Mutating a minibinder against an HTH merR-type domain-containing protein

The target, an HTH merR-type domain-containing protein or one domain of it: MTADRPLSDRLDDDDYPAYTMGRAAEMIGTTPGFLRALGEARLITPLRSEGGHRRYSRYQLRIAARARELVDQGTPVEAACRIVILEDQLEEAQRLNERYRSAAGNGDRAH

The starting 70-residue minibinder: MDLKKIAEYWVRDRGRFNEAELKVEVKLAKEEIAKALEKKEREELIRLMEEAAKRRRGKSYRIILRLLRQ

Predicted starting complex, target first:
Amino acid sequence: MTADRPLSDRLDDDDYPAYTMGRAAEMIGTTPGFLRALGEARLITPLRSEGGHRRYSRYQLRIAARARELVDQGTPVEAACRIVILEDQLEEAQRLNERYRSAAGNGDRAH
Amino acid sequence: MDLKKIAEYWVRDRGRFNEAELKVEVKLAKEEIAKALEKKEREELIRLMEEAAKRRRGKSYRIILRLLRQ
Repeated sequence: MTADRPLSDRLDDDDYPAYTMGRAAEMIGTTPGFLRALGEARLITPLRSEGGHRRYSRYQLRIAARARELVDQGTPVEAACRIVILEDQLEEAQRLNERYRSAAGNGDRAH
Repeated sequence: MDLKKIAEYWVRDRGRFNEAELKVEVKLAKEEIAKALEKKEREELIRLMEEAAKRRRGKSYRIILRLLRQ
């Protein structure tokens, strides 16, 4: 039963779709309308529960919070969404590359 | 339940997030902790998270500590 998940899972599972649109908006300090705009811009596509209700994951809440910060600073919504996702993807790729290069000593590609 | 291990892993895994992300993470963690634990265990887990953040170096851990204390 999803309500009985261990606390450690609930604290750490980035992808589990635990949060309704209203709850997600509250946790970020924004509105449901903002979250809908992120969906229309295709940044965030909430998952559907067994009952068909929209649910947001922890990862999606973090992405939305970063997007909202950029929008508050004047970045158009679609661009903010792309920036946040690309930054996150780049950071993960850079972290993987550093781990690989350190472990393998593959210096021929440093140029 | 091993609250010390939960606190250590939770803090360790969030060293790469910026302040906007950490605000979300701390708020969500406090919510889930409040749902899962009675007051005494809840306060102990938060204290253990603060201690774990204090032991680590980096801007993110200082932000986590500040947010947990709010």

The site was mostly helical. The target offered hydrophobic surface at Leu7, Leu11, Tyr19, Met27, Ile28 and Leu61, alongside positive charges at Arg10, Arg23, Arg58, Arg62 and Arg66 and negative ones at Asp12 and Glu69. The binder met it mainly with helix 2, helped by helix 1 and nearby loops.

Every structure and every verdict on binding here was computed, not measured. Each round mutated the best design so far, called the baseline, and was compared with it. Residues below belong to the binder unless assigned to the target.

1. With tyrosine in place of Leu28, the design ranked higher and became the baseline. The leucine, on helix 2, had rested against the target's Tyr19, Met27, Arg58 and Leu61. Tyrosine traded target Met27 and Leu61 for target Arg10 and Leu11, and hydrogen-bonded to that arginine's backbone. A longer side chain with a polar tip probably suited this partly polar patch.

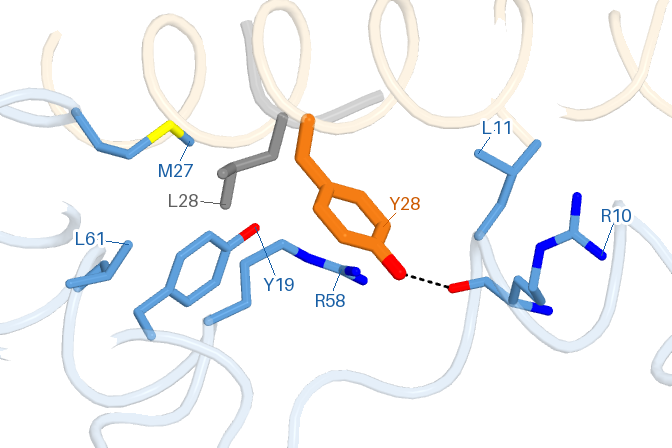
Tyrosine (new, orange) in place of Leu28 (old, gray), with target Arg10, Leu11, Tyr19, Met27, Arg58 and Leu61 in blue. These views use one predicted model apiece and draw its polar contacts as dashes; the text goes by what most predictions agree on, which may be fewer bonds.

2. This round combined phenylalanine in place of Val24, arginine in place of Glu25, aspartate in place of Glu31 and tyrosine in place of Leu45. Predicted affinity fell sharply, and no reliable pose emerged. Glu25 had formed salt bridges with the target's Arg58 and Arg62, so reversing its charge was a plausible cause, though not an isolated one.

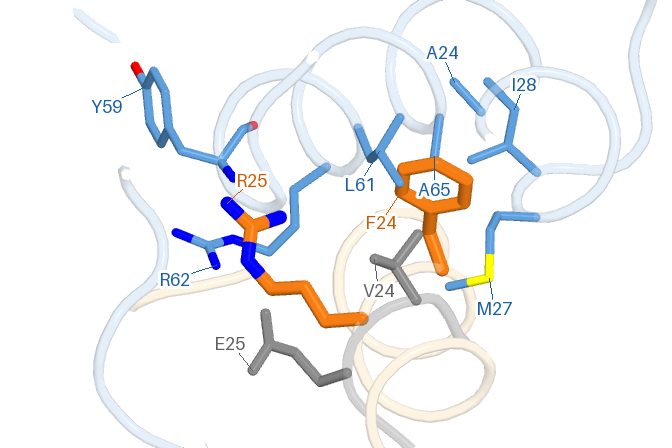
Arginine in place of Glu25 and phenylalanine in place of Val24, overlaid on the baseline pose near target Leu61 and Arg62.

3. Lysine in place of Arg12 ranked far lower. This helix 1 arginine had no lasting contact with the target, and lysine kept its charge, yet the binder could no longer be placed with confidence. The contacts did not explain the loss.

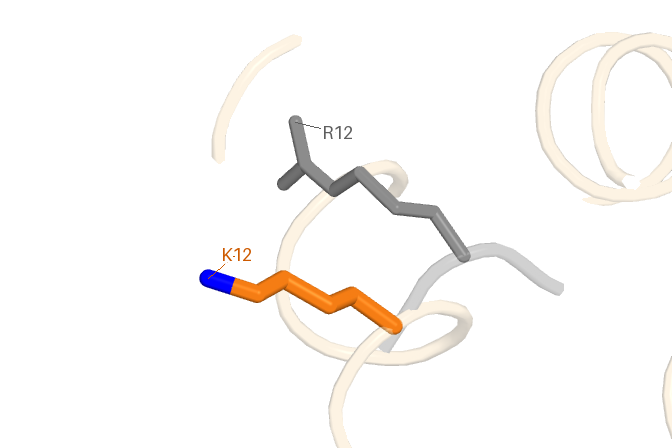
Lysine in place of Arg12, with no target residue close enough to draw.

4. Isoleucine in place of Tyr28 came with arginine in place of Ala36, lysine in place of Leu37 and serine in place of Glu41. Computed binding went down steeply, leaving the pose uncertain. Isoleucine could not supply the tyrosine's hydrogen bond, and positive charges replaced nonpolar neighbors of the target's Leu7. Either might have contributed.

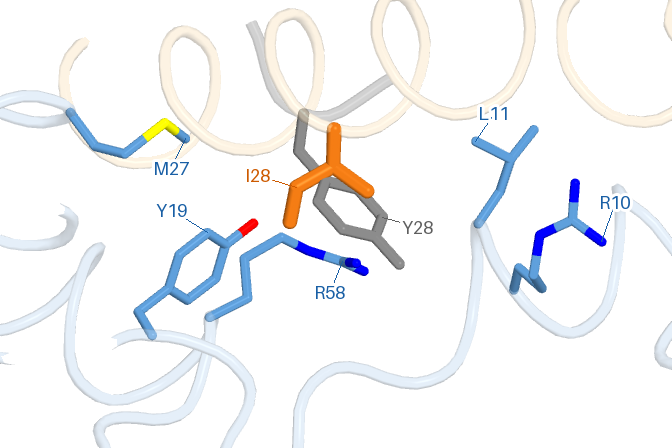
Isoleucine in place of Tyr28, overlaid on the baseline pose near target Arg10, Leu11 and Tyr19.

5. The next variant carried alanine in place of Glu25, methionine in place of Tyr28, serine in place of Lys35 and tyrosine in place of Ala36. It was predicted to destabilize the complex severely and gave no dependable pose. Removing the acid that paired with target Arg58 and Arg62 was one suspect among several.

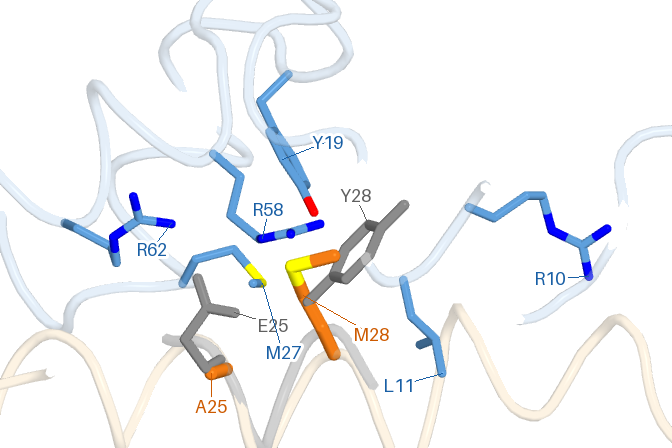
Methionine in place of Tyr28 and alanine in place of Glu25, overlaid on the baseline pose near target Tyr19, Arg58 and Arg62.

6. With leucine in place of Ala36, predicted affinity fell a long way. The alanine, at the end of helix 2, had sat against the target's Leu7. Extra bulk may have disturbed that fit, although the new pose was too uncertain to show how.

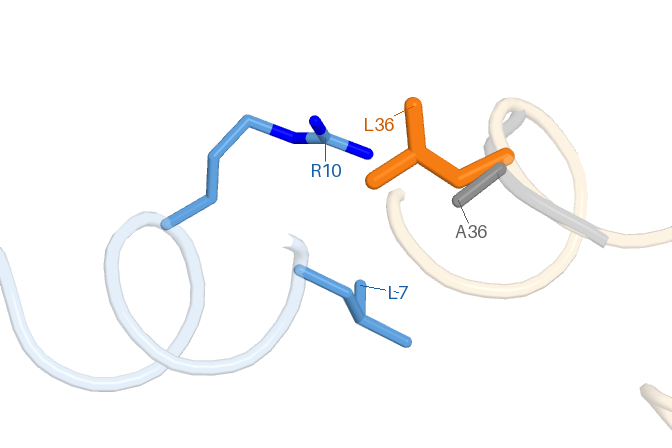
Leucine in place of Ala36, overlaid on the baseline pose near target Leu7 and Arg10.

7. Together, glutamine in place of Met1, phenylalanine in place of Lys27, isoleucine in place of Tyr28 and valine in place of Ala29 ranked lower. Phe27 still touched target Met27, and Val29 settled against target Leu11. Ile28, however, lacked the tyrosine's hydrogen bond and its reach to target Arg10 and Leu11, which may have outweighed the new packing.

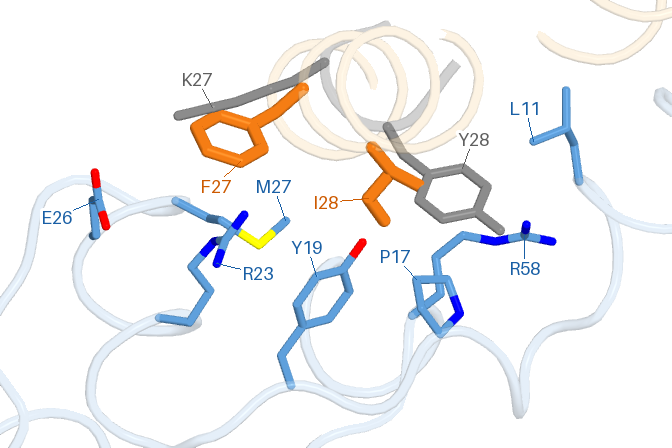
Isoleucine in place of Tyr28 and phenylalanine in place of Lys27, with target Tyr19, Met27 and Arg58.

8. This round put histidine in place of Ala20, tyrosine in place of Glu25, isoleucine in place of Tyr28 and tryptophan in place of Leu45. The design ranked far lower, without a trustworthy pose. Possible causes included losing the Glu25 salt bridges and crowding the target's Ala65 and Glu69, where Ala20 had rested.

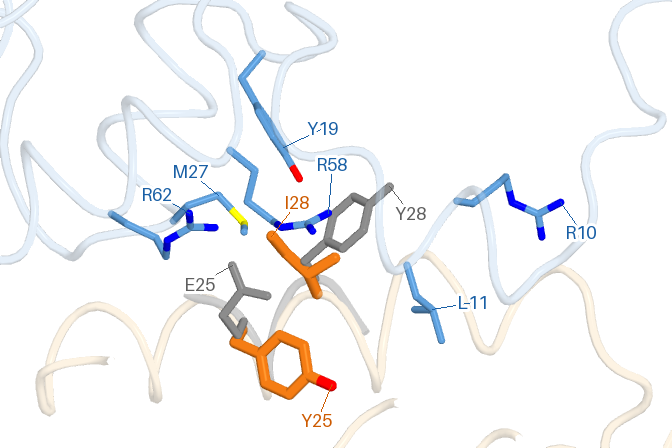
Isoleucine in place of Tyr28 and tyrosine in place of Glu25, overlaid on the baseline pose near target Tyr19, Arg58 and Arg62.

9. Isoleucine in place of Val24 was predicted to stabilize the complex and was carried forward. This helix 2 position kept its contacts with the target's Arg58, Leu61 and Arg62, and now reached target Ile28 too. The extra carbon probably filled a little hydrophobic space.

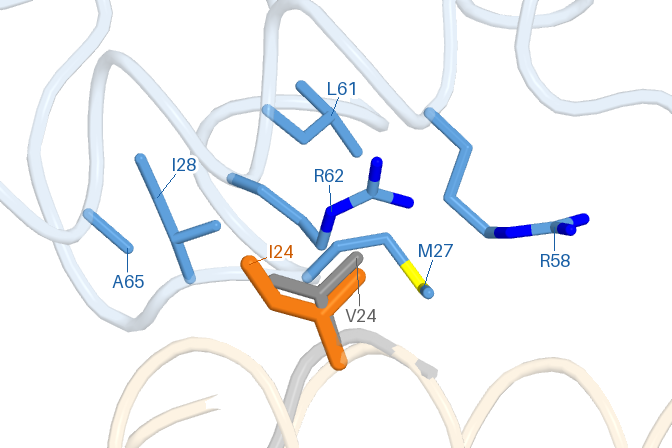
Isoleucine in place of Val24, with target Ile28, Arg58, Leu61 and Arg62.

10. Arginine in place of Tyr9 came with leucine in place of Phe17, alanine in place of Tyr28 and glycine in place of Ala36. Computed binding went up, and all four entered the baseline. Arg9, on helix 1, gained a salt bridge to target Asp12, while Leu17 maintained contact with target Arg62. Ala28 gave up the hydrogen bond and most of the tyrosine's packing, and Gly36 left target Leu7, but Glu32 now leaned on target Arg10. No single mutation could be credited, though the tyrosine was evidently dispensable in this combination.

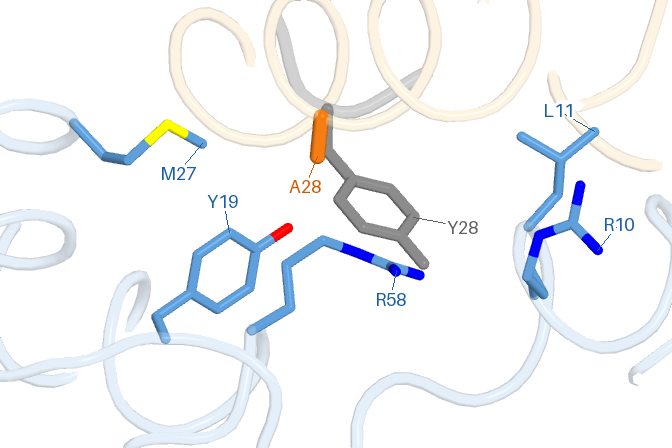
Alanine in place of Tyr28, with target Arg10, Leu11, Tyr19, Met27 and Arg58.

11. With tyrosine in place of Arg14, lysine in place of Leu17, glutamine in place of Lys35 and asparagine in place of Ser60, predicted affinity fell steeply. Position 14 lost its hydrogen bond to the backbone of target Leu11, and Lys17 brought a positive charge beside target Arg62. Both plausibly hurt, despite some added packing elsewhere.

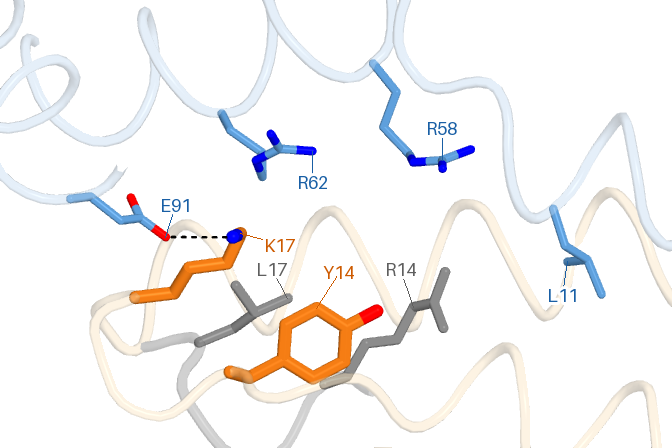
Lysine in place of Leu17 and tyrosine in place of Arg14, with target Leu11, Arg58 and Arg62.

12. Glutamine in place of Glu25 sent computed binding far down. The salt bridges to the target's Arg58 and Arg62 gave way to a hydrogen bond with its Asp14. Because glutamine is nearly the same shape as glutamate but neutral, this pointed to the charge as what mattered.

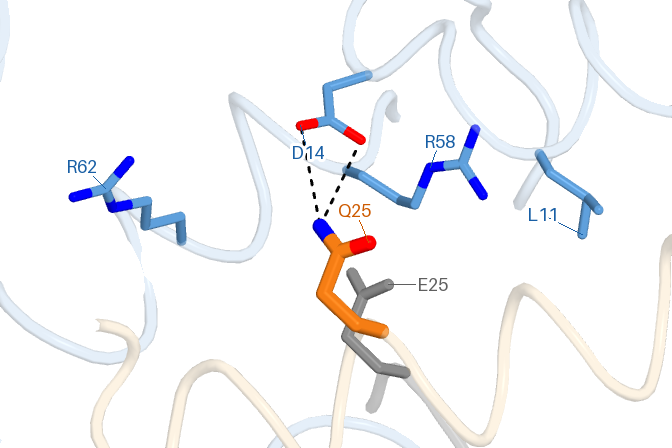
Glutamine in place of Glu25, with target Asp14, Arg58 and Arg62.

13. Glutamate in place of Asp2 ranked about the same and was not kept. Neither acid, in the opening loop, made steady contact with the target.

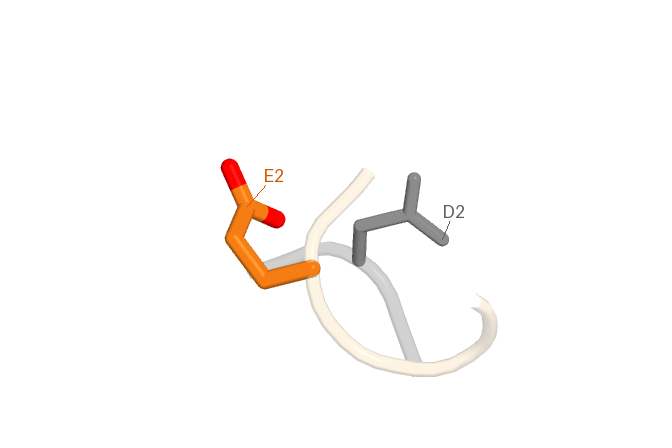
Glutamate in place of Asp2, with no target residue near enough to show.

14. Glycine in place of Leu37 was predicted to destabilize the complex. The leucine, in the loop after helix 2, had lain against the target's Leu7. Glycine lost that hydrophobic contact and may also have loosened the loop.

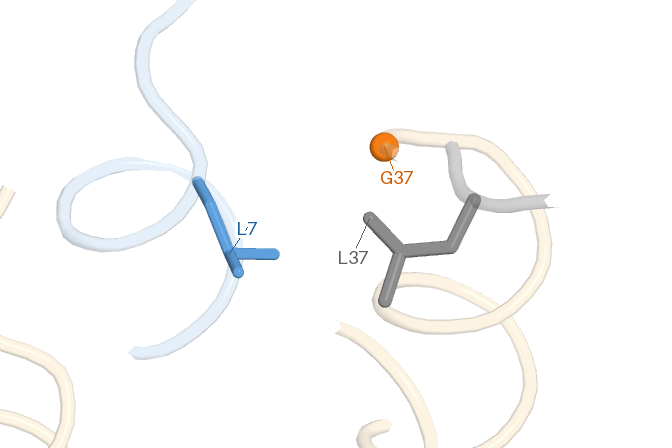
Glycine in place of Leu37, with target Leu7.

15. This variant had methionine in place of Glu21, arginine in place of Glu25, glycine in place of Lys27 and aspartate in place of Glu32. It ranked much lower. The binder adopted a different pose, with Arg25 pairing with target Asp15 and positions 21 and 32 out of contact. Losing acids that had faced the target's arginines probably undermined the original arrangement.

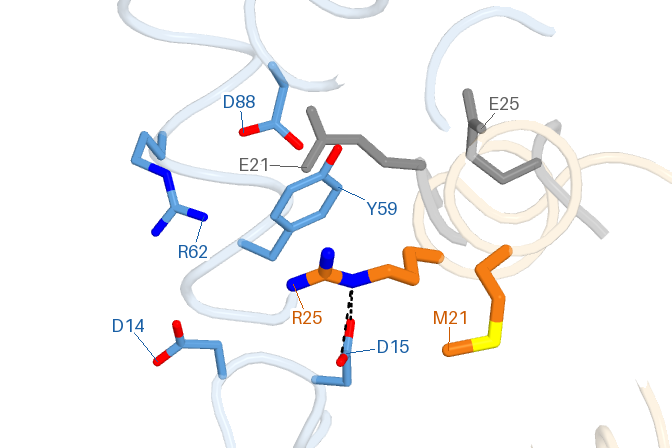
Arginine in place of Glu25 and methionine in place of Glu21 near target Asp15, Tyr59 and Arg62, with the old binder overlaid on the new pose.

16. Next came glutamate in place of Asn18, arginine in place of Ala20, threonine in place of Glu21 and tyrosine in place of Glu25. Predicted affinity fell heavily, and the pose was unresolved. Asn18 had hydrogen-bonded to target Glu69, and Glu21 had touched target Arg62 and Arg66, but losing Glu25 alone might have been enough.

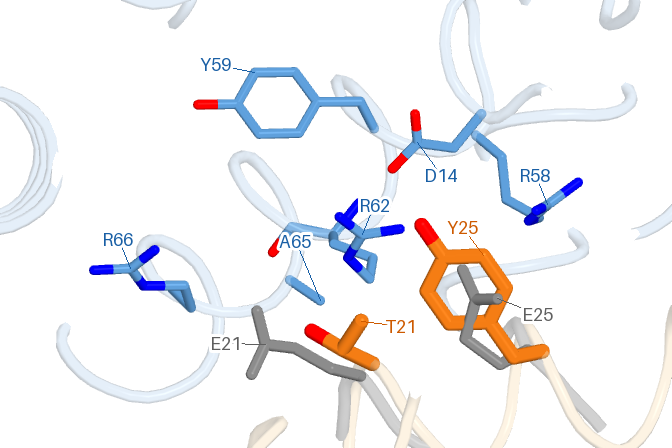
Tyrosine in place of Glu25 and threonine in place of Glu21, overlaid on the baseline pose near target Arg58, Arg62 and Arg66.

17. With methionine in place of Ile6, phenylalanine in place of Ala20, valine in place of Ile24 and histidine in place of Gly36, computed binding went down sharply. Yet Met6 and His36 reached target Leu7, Phe20 reached target Ala65, and His36 hydrogen-bonded to the target's Arg10 and Arg5 backbone. These gains did not explain the result, though undoing round 9 may have contributed.

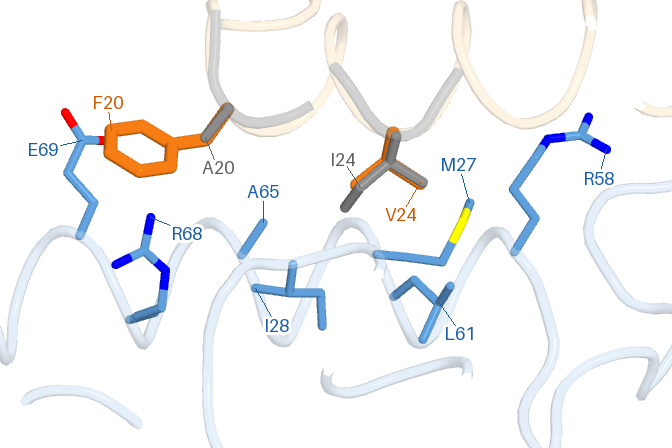
Valine in place of Ile24 and phenylalanine in place of Ala20, with target Leu61, Ala65 and Glu69.

18. Glutamate in place of Met1 left predicted affinity essentially unchanged, and the baseline stayed. The methionine's contact with target Leu7 disappeared, suggesting that this touch from the chain's tip was worth little.

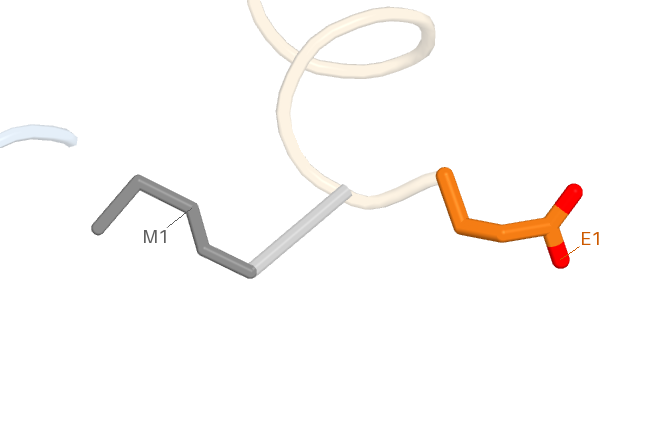
Glutamate in place of Met1, with the old binder overlaid on the new pose and no target residue in range.

19. Lysine in place of Leu17 ranked far lower. A nonpolar loop contact with the target's Arg62 became a meeting of like charges, and Glu21 lost its packing against target Arg66. Repulsion was the likely cause, and this mutation alone could have accounted for round 11.

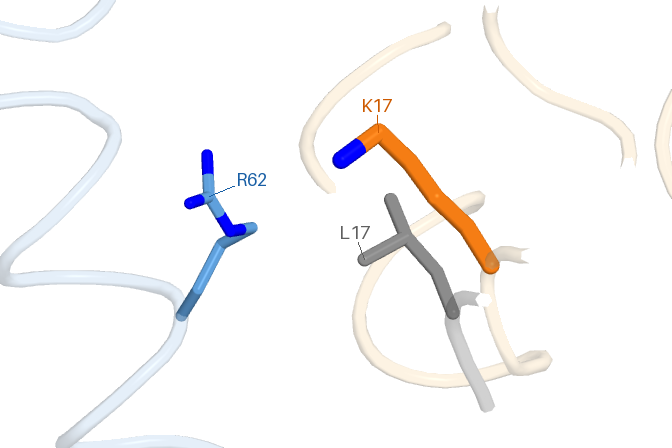
Lysine in place of Leu17, with target Arg62.

The best design came from round 10 and ranked far higher than the start. It carried arginine in place of Tyr9, leucine in place of Phe17, isoleucine in place of Val24, alanine in place of Leu28 and glycine in place of Ala36, and its interface was predicted with confidence.

Its sequence: MDLKKIAERWVRDRGRLNEAELKIEVKAAKEEIAKGLEKKEREELIRLMEEAAKRRRGKSYRIILRLLRQ

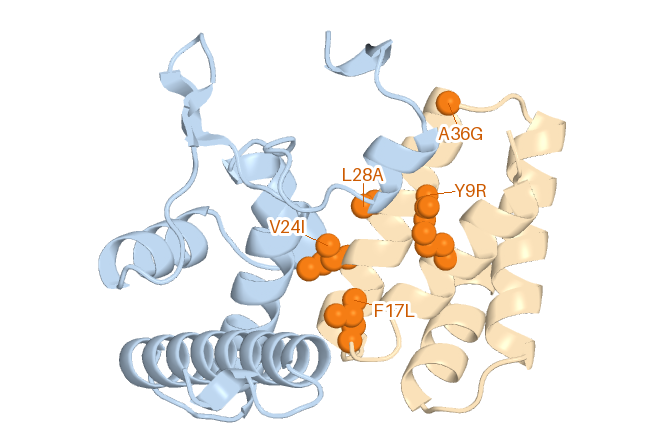
The whole final complex, with the target pale blue, the binder pale orange and side chains that differ from the start as orange spheres.

For this target, the predictions favored an acidic face on helix 2, supported by hydrophobic packing. The clearest preference was glutamate at 25, paired with target Arg58 and Arg62. Single mutations also favored isoleucine at 24 against target Leu61, a nonpolar residue at 17 against target Arg62, and leucine at 37 against target Leu7. Position 28 did better with tyrosine than leucine, but accepted alanine alongside other mutations.

The final model also paired Arg9 with target Asp12, Glu31 with target Arg23 and Glu32 with target Arg10, while Trp10 and Arg14 held target Leu11, although none of these was tested alone. The predictions argued for keeping position 36 small and, for reasons the contacts left open, retaining Arg12. Above all, they argued against neutralizing or reversing Glu25 and against a positive charge at 17, beside the target's Arg62.